Student: The target is a nitrite reductase/ring-hydroxylating ferredoxin subunit from Actinomycetota, or possibly one domain of it: MRVLDSDTDGRVTACREDELGDGERLLLKVGRRRIGLFRVDGRFFALHGVCPHAGGALCEGPLTGTTRTADDFFGFEYEREGRVLRCAWHGWEFDVESGQSLADPGLRARSYPVRIDDGAVVIDLRPPRRTTT

The starting design is an 89-residue minibinder: GIQDFVHHDTIEYEGETYKIITYLTLENKSLFVALVLEAKEDGEWTPIAEIEGDVENVESPDEVDSIAKEFIAENKDKIIEAIKEWLAQ

Computed backbone of the complex, before any changes:
Amino acid sequence: MRVLDSDTDGRVTACREDELGDGERLLLKVGRRRIGLFRVDGRFFALHGVCPHAGGALCEGPLTGTTRTADDFFGFEYEREGRVLRCAWHGWEFDVESGQSLADPGLRARSYPVRIDDGAVVIDLRPPRRTTT
Amino acid sequence: GIQDFVHHDTIEYEGETYKIITYLTLENKSLFVALVLEAKEDGEWTPIAEIEGDVENVESPDEVDSIAKEFIAENKDKIIEAIKEWLAQ
């Protein structure tokens, strides 16, 4: 667990880009908030550490794939290897990139934007502003 | 140790439903509370505000649900203002 402080703009520099390899994670504590930072296929994703279903340590769970019923109803397919974060408490599965629950379209883990700023991995903890379109 | 909880609620404003997801983390009798307000836009729930607080001297995990409800009630004006600001954008 890396203990950090946010800057005055609600952002936190978590690590250098080359500190975290693909399939690895870094568990962060920013003030009293826990966050999991994941690198998957060269990209970085950040999720709130508490599972939105019923609590639990979401970002400490396994990062694997998932099984779905095949389109023809006669089998199962294993898919999304390395992209599905499973909460240890009730086995709820979330897409690591978006935080979207695979089982419940109305349930989403809190996710945070991540960008690379001059080789630094920066997480934006602020709520998003409404997109003007 | 550390224990994590979540409380789900909703609030109505001008005929629309908004979700309230309150994350609570109990550590050494100190409860960290993070209320996340979500609005539905284009079929997806989007966080539009977060309200944080600390509640001290929490003696039992059994108190957490009532604390979450009280935190929502205490911050209702802030929640409504956040909805108004979201709608005004």
């Amino acid at each position: 667990m890396r203990v950090l402080d946010s800057d005055t703009d609600g952002r936190v520099t978590a690590c250098r880009e080359d500190e975290l390899g693909d399939g690895e994670r870094l568990l962060l504590k920013v003030g009293r908030r826990r966050i999991g930072l994941f690198r998957v296929d060269g990209r970085f994703f950040a999720l709130h550490g508490v599972c939105p279903h019923a609590g639990g340590a979401l970002c400490e769970g396994p990062l694997t794939g998932t099984t779905r019923t095949a389109d023809d109803f006669f089998g199962f397919e294993y898919e999304r290897e390395g992209r599905v974060l499973r909460c240890a408490w009730h086995g709820w599965e979330f897409d690591v990139e978006s935080g979207q629950s695979l089982a419940d379209p109305g349930l989403r883990a809190r996710s945070y934007p991540v960008r690379i700023d001059d080789g630094a991995v920066v997480i934006d903890l602020r709520p998003p502003r409404r997109t003007t379109t | 140790g550390i224990q994590d909880f979540v409380h789900h609620d909703t609030i109505e404003y001008e005929g629309e439903t908004y979700k309230i997801i309150t994350y609570l983390t109990l550590e050494n009798k100190s409860l960290f509370v993070a209320l996340v307000l979500e609005a539905k836009e284009d079929g997806e729930w989007t966080p539009i505000a977060e309200i944080e607080g600390d509640v001290e001297n929490v003696e039992s995990p059994d108190e957490v649900d009532s604390i979450a409800k009280e935190f929502i009630a205490e911050n209702k004006d802030k929640i409504i203002e956040a909805i108004k600001e979201w709608l005004a954008q």

How does it sit on the target?

Tutor: The structures and the effects of every substitution are computed predictions, not measurements. The binder presents a four-stranded sheet to an arginine-rich surface. Its D4, E44, E50, E52 and D54 form salt bridges among the target's R32, R33, R34, R108 and R110. Binder Y23 rests against target H48, V50 and P52, while the binder's C-terminal end meets target R130.

Student: Is predicted binding preserved in the binder's Y23→K variant?

Tutor: No, it's greatly reduced compared with the starting design, our reference. The tyrosine on strand 2 covers target H48, V50 and P52, and with lysine no reliable placement emerges. A flexible, charged chain is probably a poor replacement for a ring on this largely nonpolar patch.

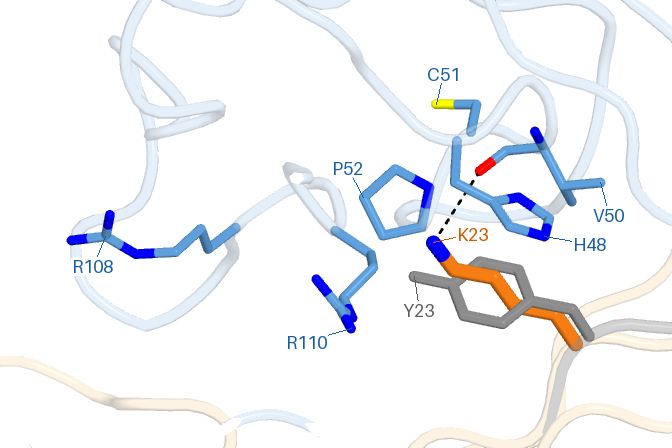
Y23→K near target H48, V50 and P52, with the old side chain gray, the new one orange and target residues blue. In every panel, a dashed line is a polar contact in that particular model; the text follows the consensus of the predictions, so the two can differ.

Student: Would the S30→Q variant be expected to bind weaker than the reference, or stronger?

Tutor: Weaker, most likely. Serine on strand 3 hydrogen-bonds to target R32 through both backbone and side chain. Glutamine keeps no lasting contact, although binder T25 gains a bond to target R34. The longer side chain may not fit the close approach to R32.

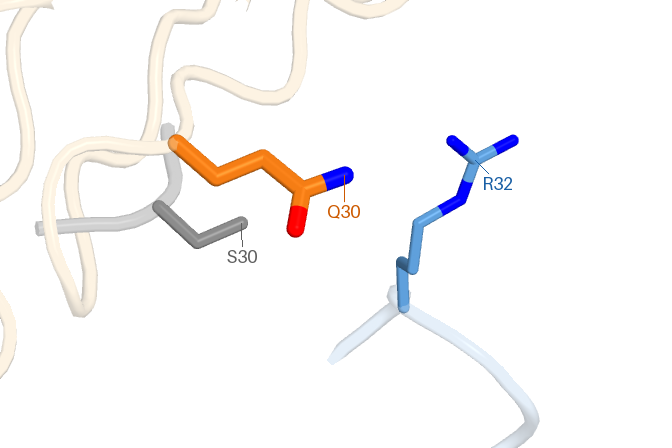
S30→Q beside target R32.

Student: Consider F32→D. Does it raise, lower, or preserve predicted binding?

Tutor: It lowers it sharply. The strand 3 phenylalanine lies against target R32 and R33, whereas aspartate touches only R32. Binder S30 loses its bonds and E27 its salt bridge to target K29, despite new hydrogen bonds elsewhere. Arginines also offer surface for a ring to stack on, which seems more useful here than another opposite charge.

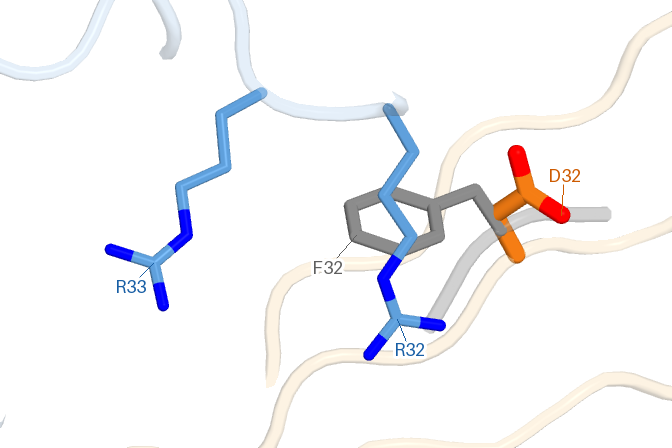
F32→D beside target R32 and R33.

Student: Is modelled binding preserved with E27→F?

Tutor: No, it's reduced. This strand 2 position gives up its salt bridge to target K29, and the ring finds no stable partner. Binder T25 gains a bond to target R34, but S30 lets go of target R32, so the cost may be partly indirect.

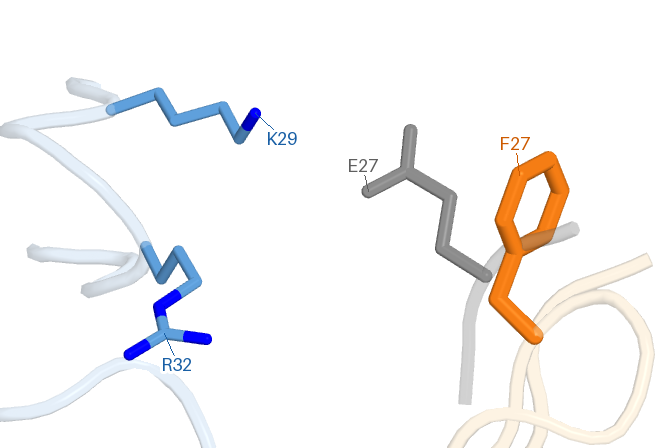
E27→F near target K29 and R32.

Student: Would the Y23→E variant be predicted to bind weaker or stronger?

Tutor: Much weaker, most likely. The ring that covers target H48, V50 and P52 is gone, and again the binder cannot be placed with confidence. Both charges fare badly, suggesting that this spot needs the ring's packing.

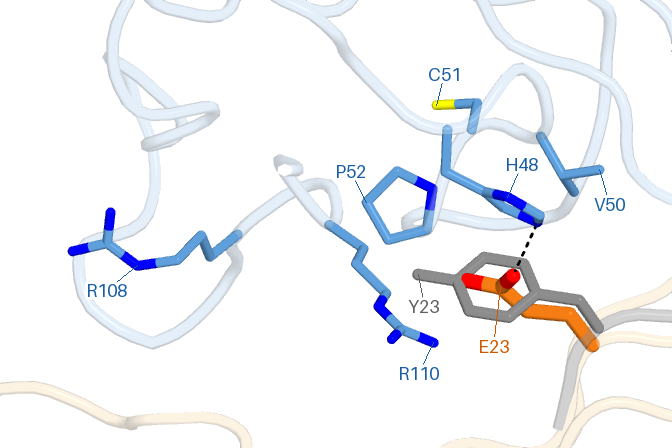
Y23→E near target H48, V50 and P52.

Student: Consider D4→T. What happens to predicted binding?

Tutor: It falls. On strand 1, threonine still touches target V50 and adds a hydrogen bond to the backbone of G55, but the salt bridge to R34 disappears. Binder H8 and S30 also lose hydrogen bonds. The new contact apparently cannot make up for these losses.

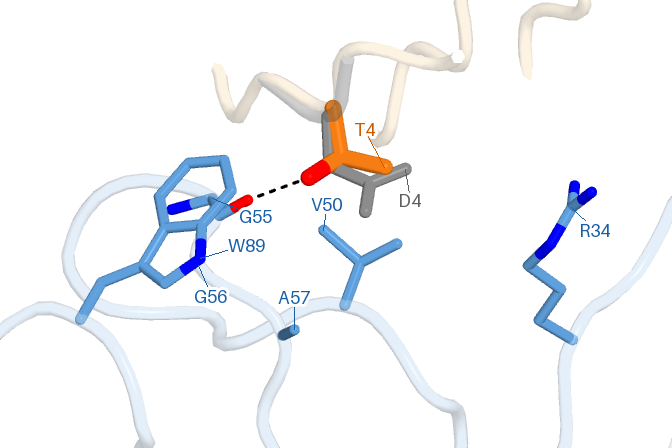
D4→T among target R34, V50 and G55.

Student: Does the F32→V variant preserve binding in the predictions?

Tutor: No, it's reduced, though less severely than with aspartate. Valine keeps contact with target R32 but loses R33, and binder E27 and S30 lose their polar contacts. A small hydrophobic group seems to replace only part of what the ring provides.

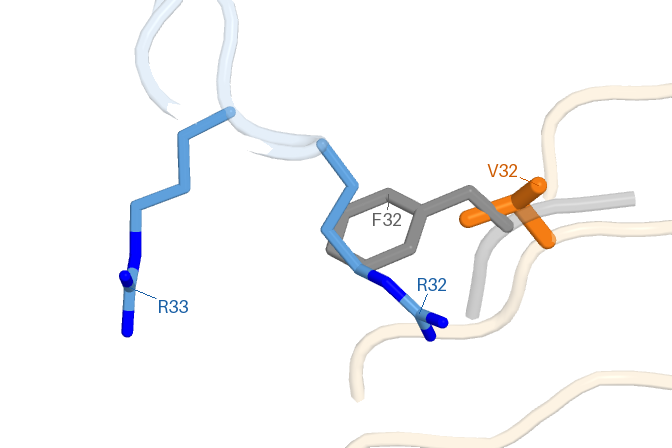
F32→V beside target R32 and R33.

Student: Should we expect Q89→R to bind weaker or stronger?

Tutor: Probably neither; roughly equal. The binder's terminal glutamine leans on target R130 and bonds to its backbone. Arginine does neither, and binder E41 and W86 lose polar contacts with R130 too. These interactions appear dispensable, and the reference stays unchanged.

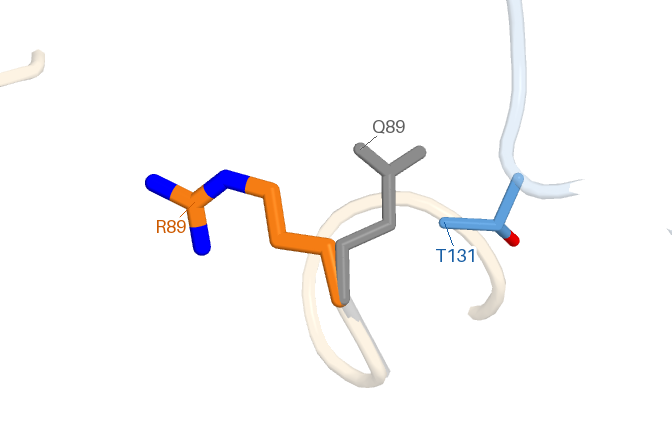
Q89→R near target T131, with the old binder laid onto the new pose.

Student: Take A34→L. Does it raise, lower, or preserve modelled binding?

Tutor: It raises it. Alanine on strand 3 makes no persistent contact, while leucine reaches target R33 and H48. Elsewhere, binder D4 gains contact with target G56, and binder H8 loses its bond to target H53. Leucine plausibly fills unused space beside the patch that binder Y23 covers. This variant becomes the reference.

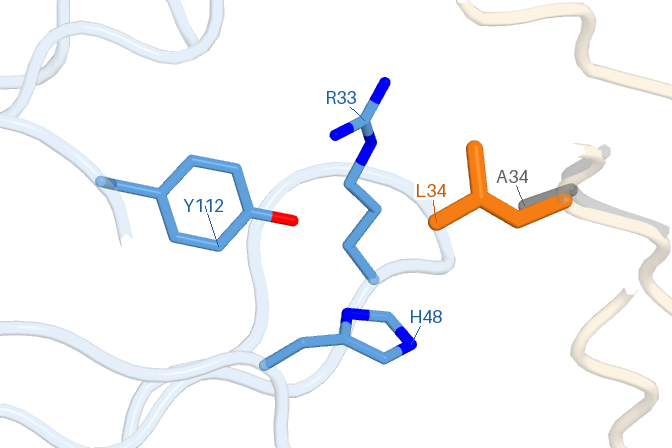
A34→L among target R33, H48 and Y112.

Student: Is predicted binding preserved when T25→S is added?

Tutor: Yes, essentially preserved. Threonine on strand 2 only grazes target R32, R34 and V50. Serine hydrogen-bonds to R34, which binder I2 now touches as well. The extra contacts bring no clear benefit, so threonine stays.

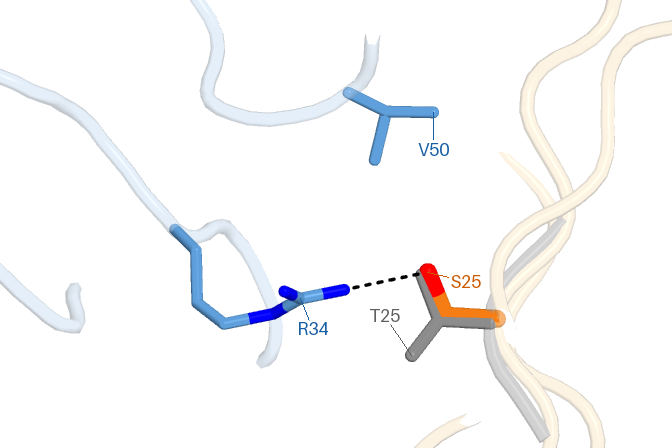
T25→S near target R34 and V50.

Student: Would E44→R be expected to bind weaker than the reference, or stronger?

Tutor: Probably about the same. On strand 4, a salt bridge with target R108 gives way to two neighbouring positive charges, and binder E41 loses its bridge to target R130. The contacts don't explain this tolerance. The substitution is not kept.

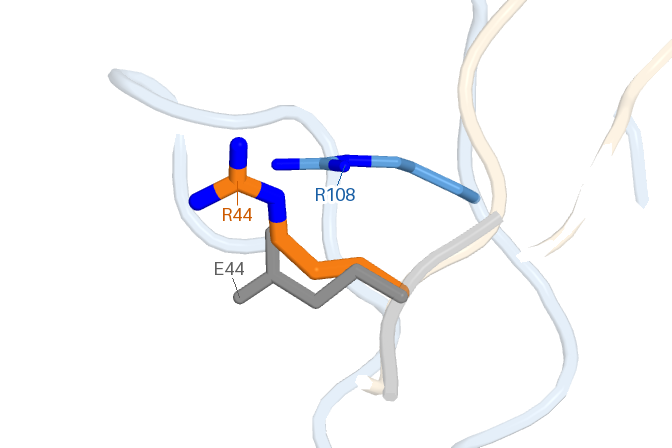
E44→R beside target R108.

Student: Consider F5→Y. What does it do to computed binding?

Tutor: It preserves it. Either ring on strand 1 merely brushes target V50 and G55, so the added hydroxyl seems to have little to act on. Phenylalanine remains.

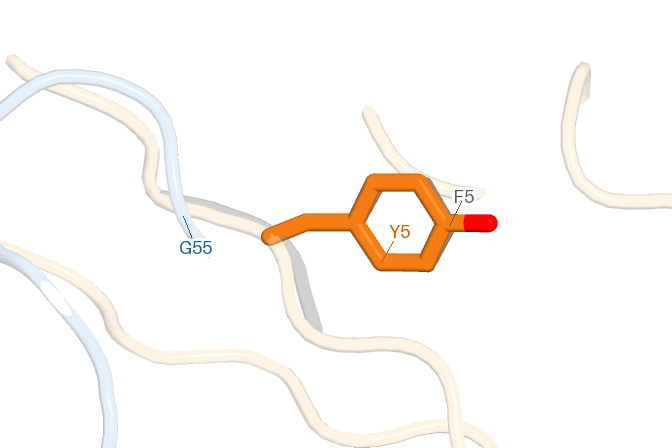
F5→Y near target G55.

Student: Is predicted binding preserved in the E50→D variant?

Tutor: Preserved and improved. Aspartate on strand 4 retains the salt bridges to target R33 and R110 and now also nestles against R33. Binder V36 gains contact with target R110, while binder D4 loses target G56. Being one methylene shorter, aspartate may let the sheet settle closer with the same charge pairing. The reference now carries both L34 and D50.

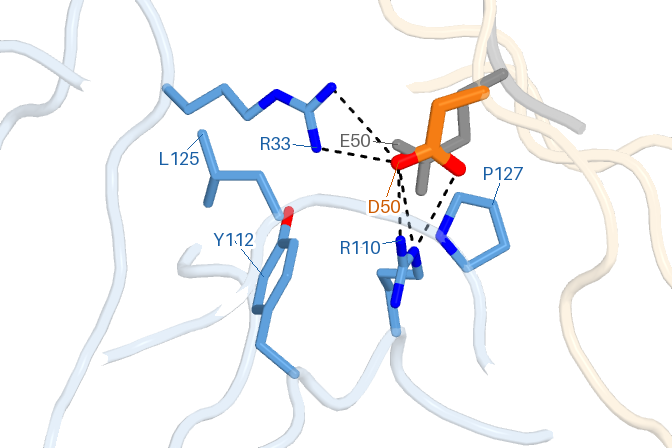
E50→D among target R33, R110 and Y112.

Student: Would the reversion L34→A be predicted to bind weaker or stronger than this reference?

Tutor: Far weaker, most likely. Alanine loses the packing against target R33 and H48, and binder D50 also loses both its packing and its salt bridge with R33. That suggests leucine helps hold the arginine where the short aspartate can reach it. Leucine stays.

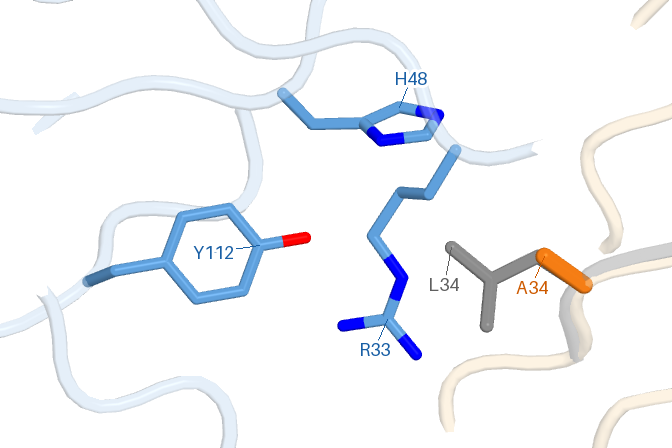
L34→A among target R33, H48 and Y112.

Student: Consider V6→A. Does it raise, lower, or preserve predicted binding?

Tutor: It preserves it. Alanine on strand 1 touches target P52 and A54 just as valine does, and binder D4 regains target G56. A methyl group seems sufficient here, but offers no clear advantage, so the reference keeps valine.

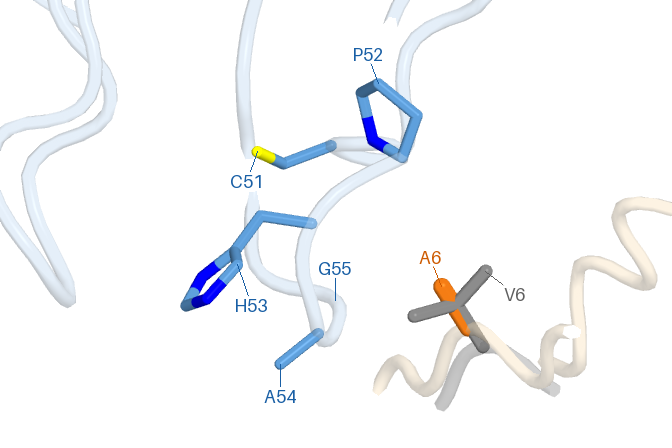
V6→A near target P52, H53 and A54.

Student: Does modelled binding hold up with K40→F?

Tutor: Yes, it's essentially unchanged. Neither side chain at this strand 3 position steadily engages the target. Binder S30 loses its backbone bond to target R32 at no evident cost. Lysine is retained.

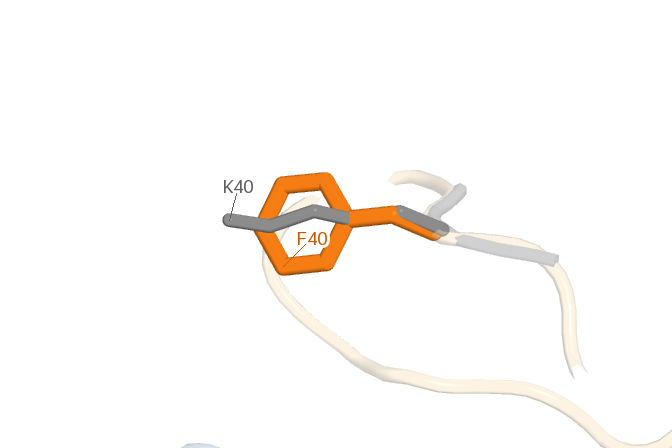
K40→F, with no target residue close enough to be drawn.

Student: Would the D50→P variant be expected to bind weaker or stronger?

Tutor: Much weaker, most likely. Proline touches target P127 but gives up the salt bridges to R33 and R110. Despite some new packing elsewhere, binder L34 loses target H48, and binder S30 loses target R32. Proline also lacks a backbone NH and can distort a strand, so both charge and shape may contribute.

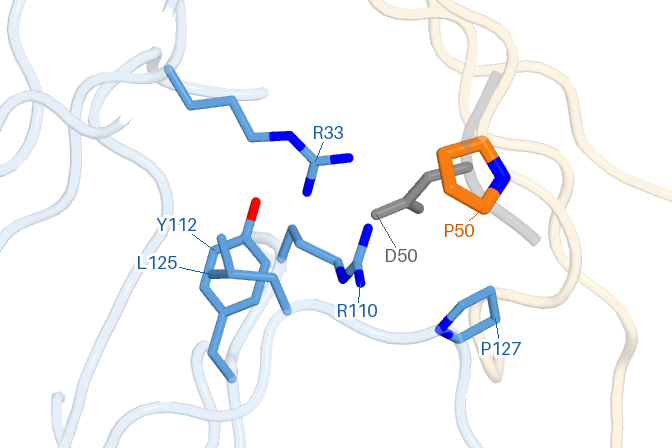
D50→P among target R33, R110 and P127.

Student: Which design comes out best overall?

Tutor: The one carrying A34→L and E50→D, which has a confidently modelled interface and is predicted to bind far better than the start: GIQDFVHHDTIEYEGETYKIITYLTLENKSLFVLLVLEAKEDGEWTPIADIEGDVENVESPDEVDSIAKEFIAENKDKIIEAIKEWLAQ

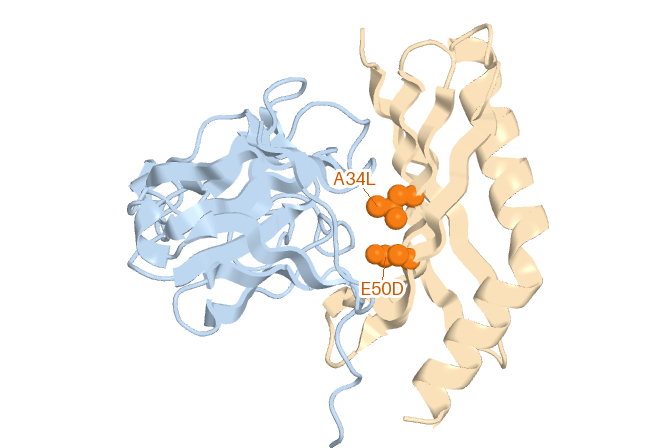
The final complex, with the target pale blue, the binder pale orange and the side chains from A34→L and E50→D as orange spheres.

Student: So what does this target want from a binder?

Tutor: The predictions favor a sheet combining bulky packing residues with well-placed acids. On the binder, that means aromatic Y23 over target H48, V50 and P52, aromatic F32 against target R32 and R33, and leucine at 34 reaching target R33 and H48. With that leucine present, they prefer aspartate to glutamate at binder position 50, pairing with target R33 and R110. They also favor an acid at 4 for target R34 and a small serine at 30 for target R32. Glutamate does better than phenylalanine at 27, although its salt bridge is absent from the final complex.

They disfavor charge at binder position 23, a smaller or acidic residue at 32, glutamine at 30, alanine at 34 and proline at 50. Positions 5, 6, 25, 40, 44 and 89 each tolerate the one substitution tried, so a visible contact, even a salt bridge, need not be one that predicted binding depends on.